The target was the mRNA interferase YafQ from Bacteroidota.

Target sequence: MYQLEQTGKFKKDIKLAKKRGLDMRLLDEVVTHLVEKGSLPQKNKPHKLTGNYKGFWECHIQSDWLLVWEQDEAIRLITLTRTGTHSDLF

Starting antibody Fv, numbered sequentially along each chain: VH: EVKLVESGGGLVAPGGSLKLSCAASGFTFSKYLMSWVRQTPEKRLEWVAYIDDDGDETYYPDTVKGRFTISRDNAKNTLYLQMSSLKSEDTAIYYCIRKTLIYDYWGQGTTLTVSS VL: DVLMTQTPLSLPVSLGDQASISCRSSQTIEDNFFNFNLEWYLQKPGQSPKLLIYRISRRASGVPDRFSGSGSGTDFTLKISRVEAEDLGVYYCFQNGEDTYTFGGGTKLEIK

Structure prediction before any mutation:
């Protein structure tokens, strides 16, 4: 089981997601799975990012709703970094 | 070995001011949301402020809003609480806290006494 | 503001007894990281508070399995199956909201 942290930007992203009416239960299901298993099923399309986000992971919560995180296997830490649409994050 | 060490507590008259400090070590301070929580002599715990990782956003309950200011200096790994217009009900032990989604770290606390 | 009402205020026990502490919230709490969620803390004498339970029922790292949390909606319970001397102190329930945090009034677990 992993430790779980969030960034200040992620907390702001959550406030925006709530204002948009996004279902926090869907995000919670993905994050809970990630914390318990350290990986995600193929339906979430998890993958490593490149370029400015090299070293970060991304997945899909649903169509055009993304989660970005860092994962440190040495200390088993997941840091929730960003969430939102492609245009919000990129 | 996360370490949070509060300082700056003391005895202050009603209406006075005081600034608390919290020295952080053992983690990358600039990545974390930080908070102050106080414990009254009656053992009640009360949240009094938190600040986001870059210091852009701060939050307060109504009981201290306008009187207390949380701030941080990420270059010095230090969290602050500026308190003004102090009242007897502000008498408490003040804890510096790194609170996360699954985990938290509390300092040892510093004591403020507001007394005439 | 969210009110957290904790009962009893004092809970005298003998070592080895089962103990049960109740917490009622003025707002619904979900089993969710990103909405209002419910935690339990223990403060032993002379120490800062320490997290025992997060998300209603999940034990924090290093917390013995004799501690269990349960509940839903507005009513929550912390149980200790066999009280040990190291369990004595003050227990607090806590809600973790978006803009505010609220503690219950505390329950002192003490020897009869």
């Amino acid at each position: 089981m992993y430790q779980l942290e969030q960034t200040g930007k992620f907390k702001k992203d959550i406030k925006l997601a709530k204002k948009r009416g996004l279902d926090m239960r869907l995000l919670d299901e993905v994050v809970t799975h990630l914390v318990e298993k350290g990986s995600l099923p193929q339906k979430n399309k998890p993958h490593k990012l490149t370029g400015n986000y090299k070293g970060f992971w991304e997945c899909h919560i649903q169509s055009d709703w993304l989660l970005v995180w860092e994962q440190d296997e040495a200390i088993r830490l997941i840091t929730l970094t960003r969430t939102g649409t492609h245009s919000d994050l990129f | 070995e996360v370490k949070l060490v509060e300082s700056g507590g003391g005895l202050v008259a009603p209406g006075g001011s005081l600034k608390l400090s919290c020295a952080a070590s053992g983690f990358t301070f600039s990545k974390y949301l930080m908070s102050w929580v106080r414990q009254t002599p009656e053992k009640r715990l009360e949240w009094v402020a938190y600040i986001d990782d870059d210091g852009d956003e701060t939050y307060y309950p109504d009981t201290v809003k306008g009187r207390f200011t949380i701030s941080r200096d990420n270059a010095k790994n230090t969290l602050y609480l500026q308190m003004s217009s102090l009242k007897s009900e502000d008498t408490a032990i003040y804890y510096c806290i790194r609170k996360t989604l699954i985990y938290d770290y509390w300092g040892q606390g510093t004591t403020l006494t507001v007394s005439s | 503001d969210v009110l957290m009402t904790q009962t009893p205020l004092s809970l005298p026990v003998s070592l080895g007894d089962q103990a049960s502490i109740s917490c009622r919230s003025s707002q619904t709490i979900e089993d969710n990281f990103f909405n209002f969620n419910l935690e339990w803390y223990l403060q032993k004498p002379g120490q800062s508070p320490k997290l025992l339970i997060y998300r209603i029922s999940r034990r924090a790292s290093g917390v013995p399995d004799r501690f269990s949390g349960s509940g839903s909606g507005t009513d929550f319970t912390l149980k200790i199956s066999r009280v040990e001397a190291e369990d004595l102190g003050v227990y607090y329930c806590f809600q973790n909201g978006e803009d505010t945090y609220t503690f219950g009034g505390g329950t002192k677990l003490e020897i009869k």

All structures and binding effects were computed rather than measured, and may be mistaken.

Predicted affinity for heavy Tyr103Asn with light Phe34Ser/Asp99Glu was compromised relative to the starting design, which remained the baseline. In CDR-L1, light Phe34 had packed against target Phe10, Ile14, Leu27, Asp28, Val31 and Leu80, a largely hydrophobic pocket. Serine reached only Ile14. Light Glu99 kept the salt bridge to target Lys15 and heavy 103 stayed peripheral, making the vacated pocket the likeliest cause.

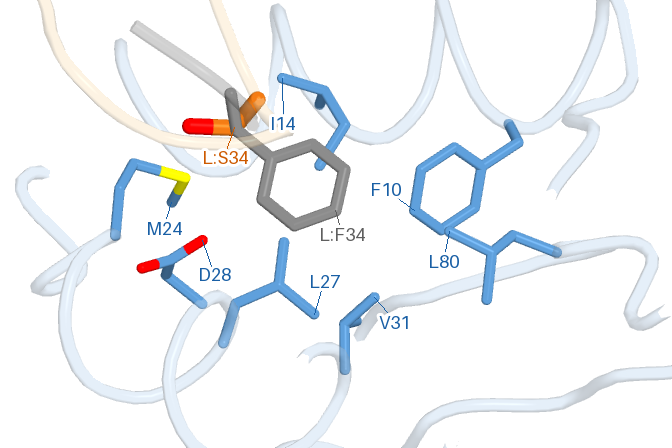
Light Phe34Ser beside target Phe10, Ile14, Leu27 and Val31, with the old side chain gray, the new one orange and target residues blue. Dashes in these pictures mark polar contacts in a single prediction; only those that persist from model to model count as bonds in the text.

Heavy Tyr50Leu with light Phe34Tyr/Asp99Ala appeared to impair modelled binding severely. Heavy Tyr50 had packed on target Lys11, light Phe34 had filled the pocket, and light Asp99 had paired with target Lys15. The mutant could not be placed reliably, so its contacts offered no explanation.

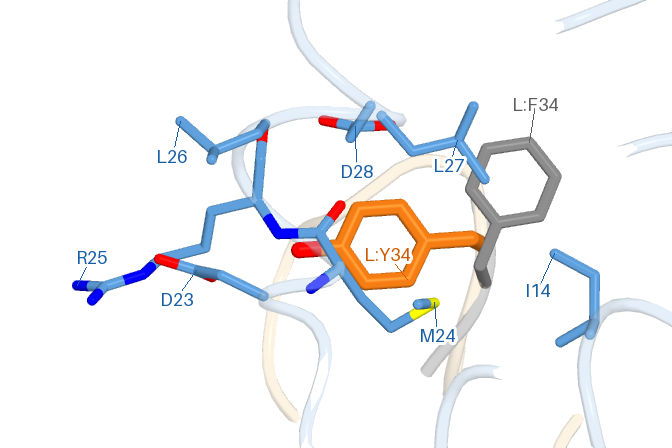
Light Phe34Tyr, laid onto the earlier pose, near target Ile14, Met24, Leu27 and Asp28.

For light Asn32Ser/Phe33Leu, the prediction was weakened binding. Serine traded a hydrogen bond to the target Met24 backbone for one to Asp28, while leucine kept the phenylalanine's contact with target Val31 but not Leu4. The salt bridge from light Arg55 to target Asp28 also disappeared.

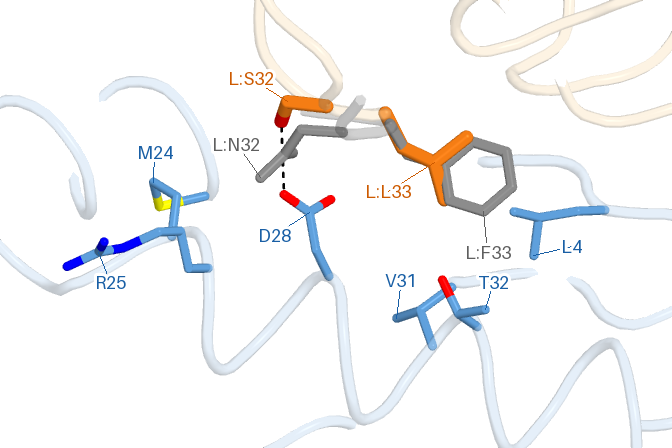
Light Asn32Ser/Phe33Leu with target Leu4, Met24, Asp28 and Val31.

Engineered into the baseline, heavy Ile102Asp with light Asp31Val greatly loosened predicted binding. In CDR-H3, aspartate still packed on target Leu4 and added a hydrogen bond to its backbone, but placing a charge beside this hydrophobic residue may have been costly. Light Val31 lost a marginal contact with target Asp28, and neighboring light Asn32 lost its bond to target Met24.

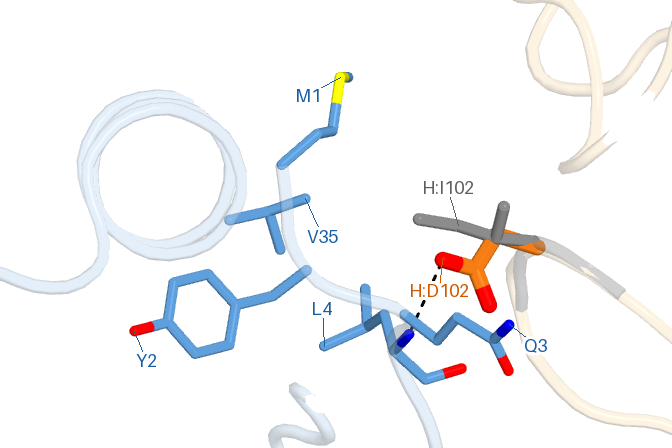
Heavy Ile102Asp with target Gln3, Leu4 and Val35.

Predicted affinity for heavy Asp53Lys/Asp56Gly was essentially unaltered, and the baseline was retained. In CDR-H2, heavy Lys53 exchanged a hydrogen bond to the target Gly8 backbone for salt bridges to Glu5 and Glu70 and a bond to Thr79. Heavy 56 made no lasting contact in either form. The pose shifted, and lost packing on target Leu4, Glu5 and Lys11 may have offset the new charge pairs.

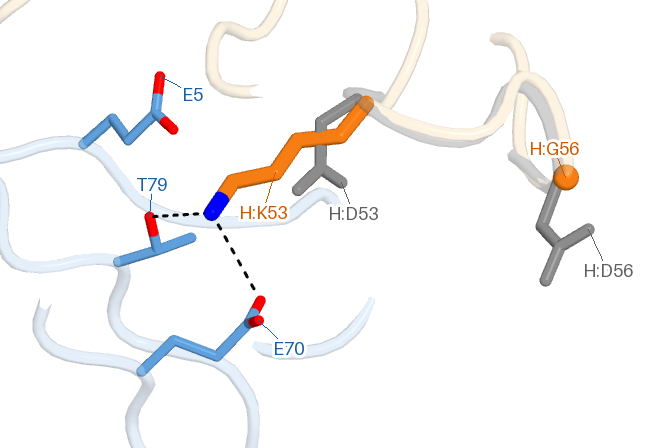
Heavy Asp53Lys/Asp56Gly with target Glu5, Glu70 and Thr79, the old binder laid onto the new pose.

Heavy Asp54Tyr/Tyr59Phe with light Asn32Ala appeared to impair binding in the model. Without its hydroxyl, heavy Phe59 could not hydrogen-bond to target Lys15, and light Ala32 gave up the bond to the target Met24 backbone. Heavy Tyr54 lost a faint contact with target Lys12. The two missing hydrogen bonds plausibly accounted for the decline.

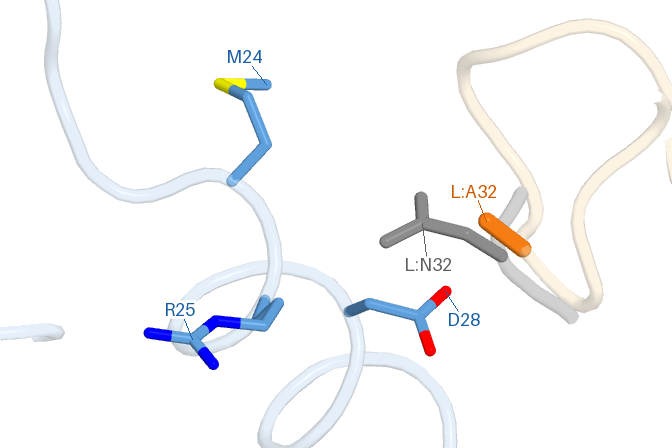
Light Asn32Ala with target Met24, Arg25 and Asp28.

For heavy Asp53Asn with light Phe34Tyr, computed binding was weaker than the baseline. Heavy Asn53 lost the hydrogen bond to target Gly8, although heavy Asp52 took it over. Light Tyr34 stayed in the pocket and reached target Met24, but lost Val31, Leu80 and a backbone bond to Lys18, suggesting that the hydroxyl altered how the ring sat.

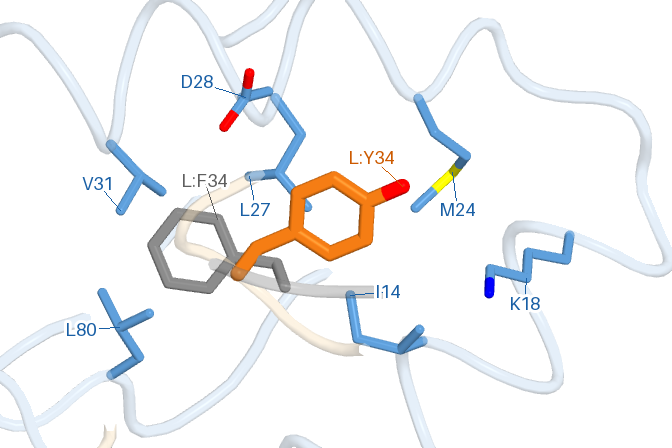
Light Phe34Tyr with target Ile14, Met24, Val31 and Leu80, the old binder laid onto the new pose.

Introducing heavy Ile102Met/Tyr103Thr tightened predicted binding, and this mutant became the baseline. Methionine kept the packing on target Leu4 and extended to Val35, while threonine, like tyrosine before it, only grazed target Gln3. The added hydrophobic contact may have outweighed a lost salt bridge between light Arg58 and target Glu36, although neither mutation was tested alone.

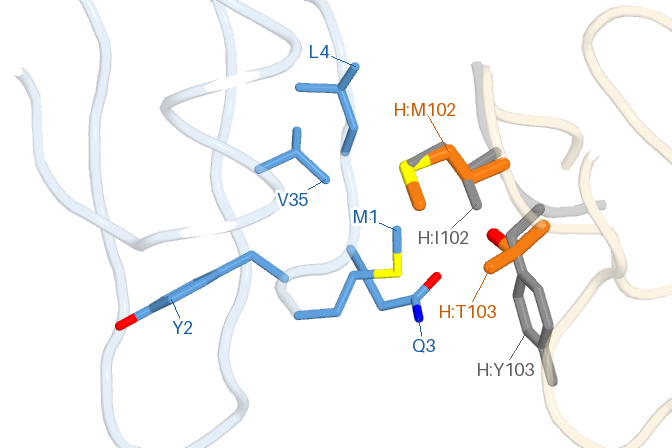
Heavy Ile102Met/Tyr103Thr with target Gln3, Leu4 and Val35.

Predicted affinity for heavy Glu57Leu/Leu101Gln was severely compromised. Heavy Leu57 still packed on target Lys12 but could no longer form a salt bridge, although heavy Asp54 gained one there. Heavy Gln101 kept the contacts with target Leu4 and Gln6, but its polar amide probably suited that position less well than leucine. Contacts with target Gly8 and Lys11 were also lost.

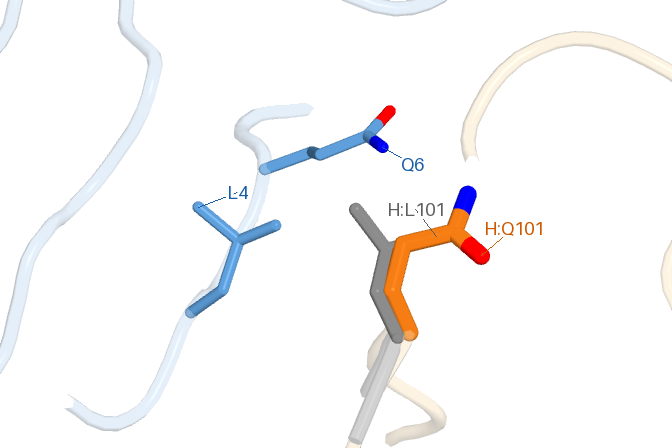
Heavy Leu101Gln with target Leu4 and Gln6.

Light Phe33Met/Phe34Tyr/Asp99Leu appeared to have little effect on modelled binding, and the baseline stood. In a shifted pose, light Met33 packed on target Val31 and Thr32 rather than Leu4 and Val31, and light Tyr34 again missed Val31 and Leu80. In CDR-L3, Leu99 replaced the salt bridge to target Lys15 with packing on Gly8, Lys11 and Lys12, which may have compensated.

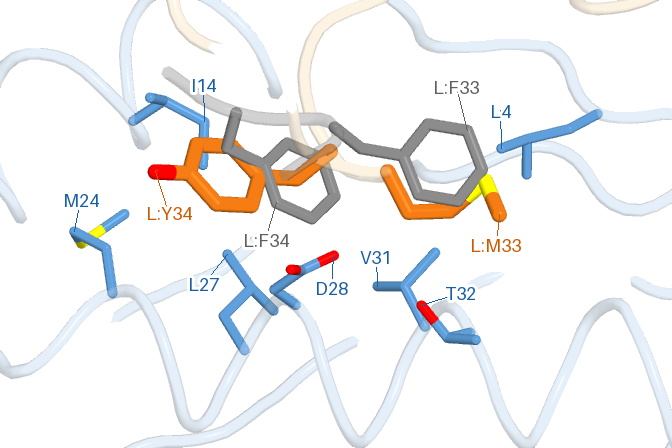
Light Phe33Met/Phe34Tyr with target Leu4, Ile14, Leu27, Val31 and Thr32.

For heavy Lys31Arg/Thr100Asp/Met102Thr, the prediction was improved binding, and all three were carried forward. In CDR-H1, Arg31 turned a marginal contact with target Glu70 into a salt bridge and made a backbone hydrogen bond to Gly8. Heavy Asp100 bonded to the target Gln6 backbone, despite lying near the like-charged Glu5. Heavy Thr102 gave up target Val35 but hydrogen-bonded to Gln3 and the Leu4 backbone. Unlike the earlier aspartate at 102, it engaged this strand without a charge, which may have helped.

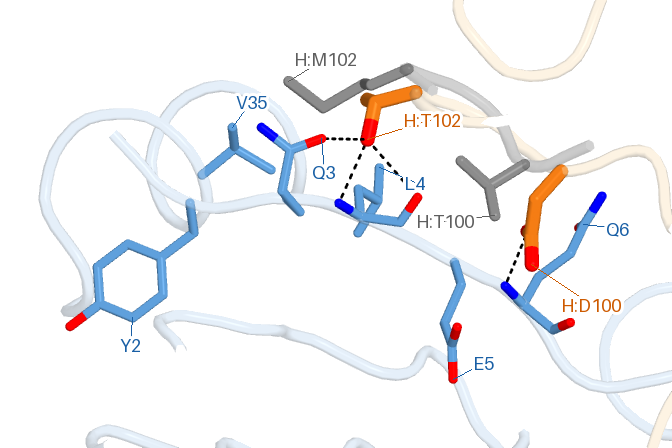
Heavy Thr100Asp/Met102Thr with target Gln3, Leu4, Glu5 and Gln6.

Added to this baseline, heavy Leu33Phe/Asp54Gly tightened predicted binding and was adopted in turn. Leucine had packed only on target Lys11, whereas the broader ring covered Gly8, Lys11 and Lys12 at the start of a helix. Heavy Tyr50 also gained a hydrogen bond to target Lys11. These gains apparently outweighed the salt bridges lost from heavy 54 to target Lys12 and from heavy Glu57 to target Lys15.

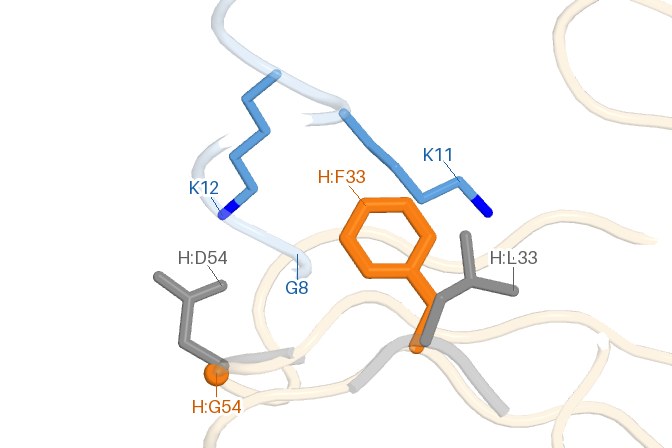
Heavy Leu33Phe/Asp54Gly with target Gly8, Lys11 and Lys12.

Predicted affinity for heavy Phe33Tyr/Tyr50Gly/Asp53Tyr was greatly compromised. Heavy Tyr33 only brushed target Glu5 and Lys11, heavy Gly50 lost the bond to Lys11, and heavy Tyr53 packed on target Thr7 instead of pairing with Lys12. The pose shifted and heavy Arg31 left target Gly8 and Glu70, suggesting that the hold on this helix had helped position the heavy chain.

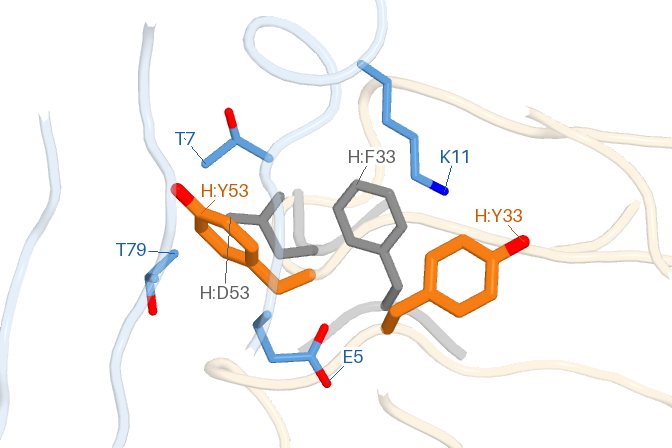
Heavy Phe33Tyr/Asp53Tyr with target Glu5, Thr7 and Lys11, the old binder laid onto the new pose.

Light Phe34Asn/Arg58Leu appeared to impair modelled binding substantially. Like serine before it, the small, polar asparagine packed only on target Ile14. Light Arg58 had made just a glancing contact with target Glu36 in this baseline, so the emptied pocket was again the likelier cause.

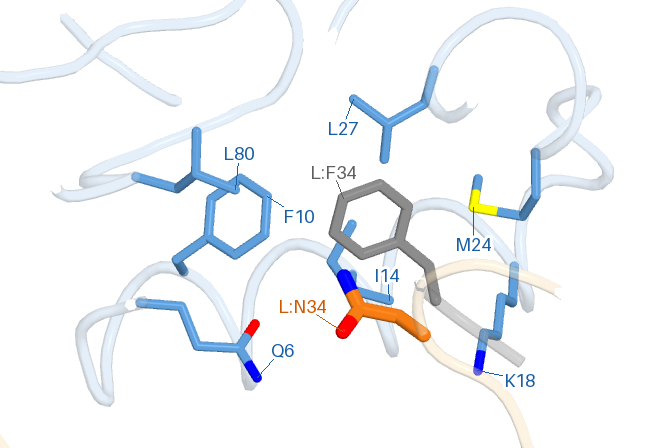
Light Phe34Asn with target Phe10, Ile14, Leu27 and Leu80.

For heavy Asp100Thr/Leu101Ile, computed binding was weakened. Threonine lost the hydrogen bond to the target Gln6 backbone and only skimmed the strand. Isoleucine kept its packing there and gained a backbone bond to target Leu4, but the pose shifted, breaking the bonds from heavy Arg31 to target Gly8 and heavy Tyr32 to target Glu5. Removing the like charge beside Glu5 thus brought no net benefit in this pairing.

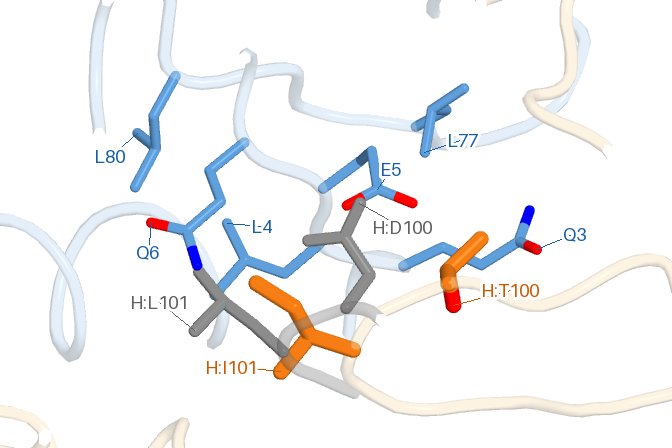
Heavy Asp100Thr/Leu101Ile with target Leu4, Glu5 and Gln6.

The best design carried heavy Lys31Arg/Leu33Phe/Asp54Gly/Thr100Asp/Ile102Thr/Tyr103Thr and an unchanged light chain. It was predicted to bind far better than the starting design, with a confidently modelled interface.

Final sequence: VH: EVKLVESGGGLVAPGGSLKLSCAASGFTFSRYFMSWVRQTPEKRLEWVAYIDDGGDETYYPDTVKGRFTISRDNAKNTLYLQMSSLKSEDTAIYYCIRKDLTTDYWGQGTTLTVSS VL: DVLMTQTPLSLPVSLGDQASISCRSSQTIEDNFFNFNLEWYLQKPGQSPKLLIYRISRRASGVPDRFSGSGSGTDFTLKISRVEAEDLGVYYCFQNGEDTYTFGGGTKLEIK

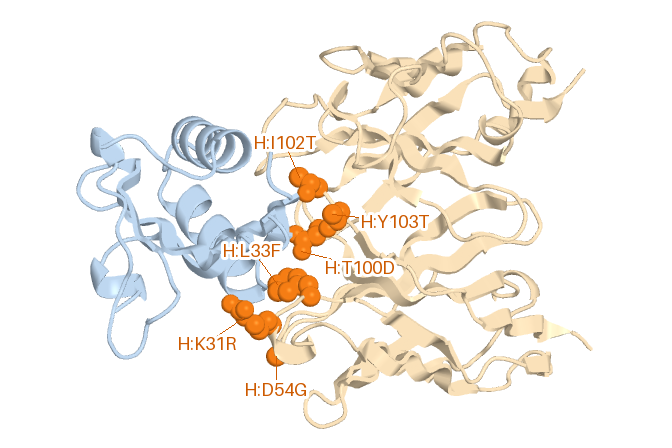
The final complex, with the target pale blue, the binder pale orange and side chains differing from the start as orange spheres.

Because mutations were always combined, individual preferences remained inferences. The predictions favored phenylalanine at light 34 in the pocket formed by target Phe10, Ile14, Leu27, Val31 and Leu80, flanked by light Asn32 and Phe33. Along the target strand from Gln3 to Gln6, they favored leucine at heavy 101 between the hydrogen-bonding heavy Asp100 and Thr102. Target Glu5, Glu70 and Asp28 were met by arginines at heavy 98, heavy 31 and light 55, respectively. On the lysine-rich helix, the favored arrangement was heavy Phe33 over target Gly8, Lys11 and Lys12, with hydroxyls from heavy Tyr50 and Tyr59 and carboxylates from heavy Asp52, heavy Asp53 and light Asp99.

The predictions argued against small polar residues at light 34, a charge at heavy 102, a polar residue at heavy 101, and removal of the ring at heavy 50. Tyrosine at light 34 was tolerated at best, and new salt bridges offered no advantage when they came with lost packing.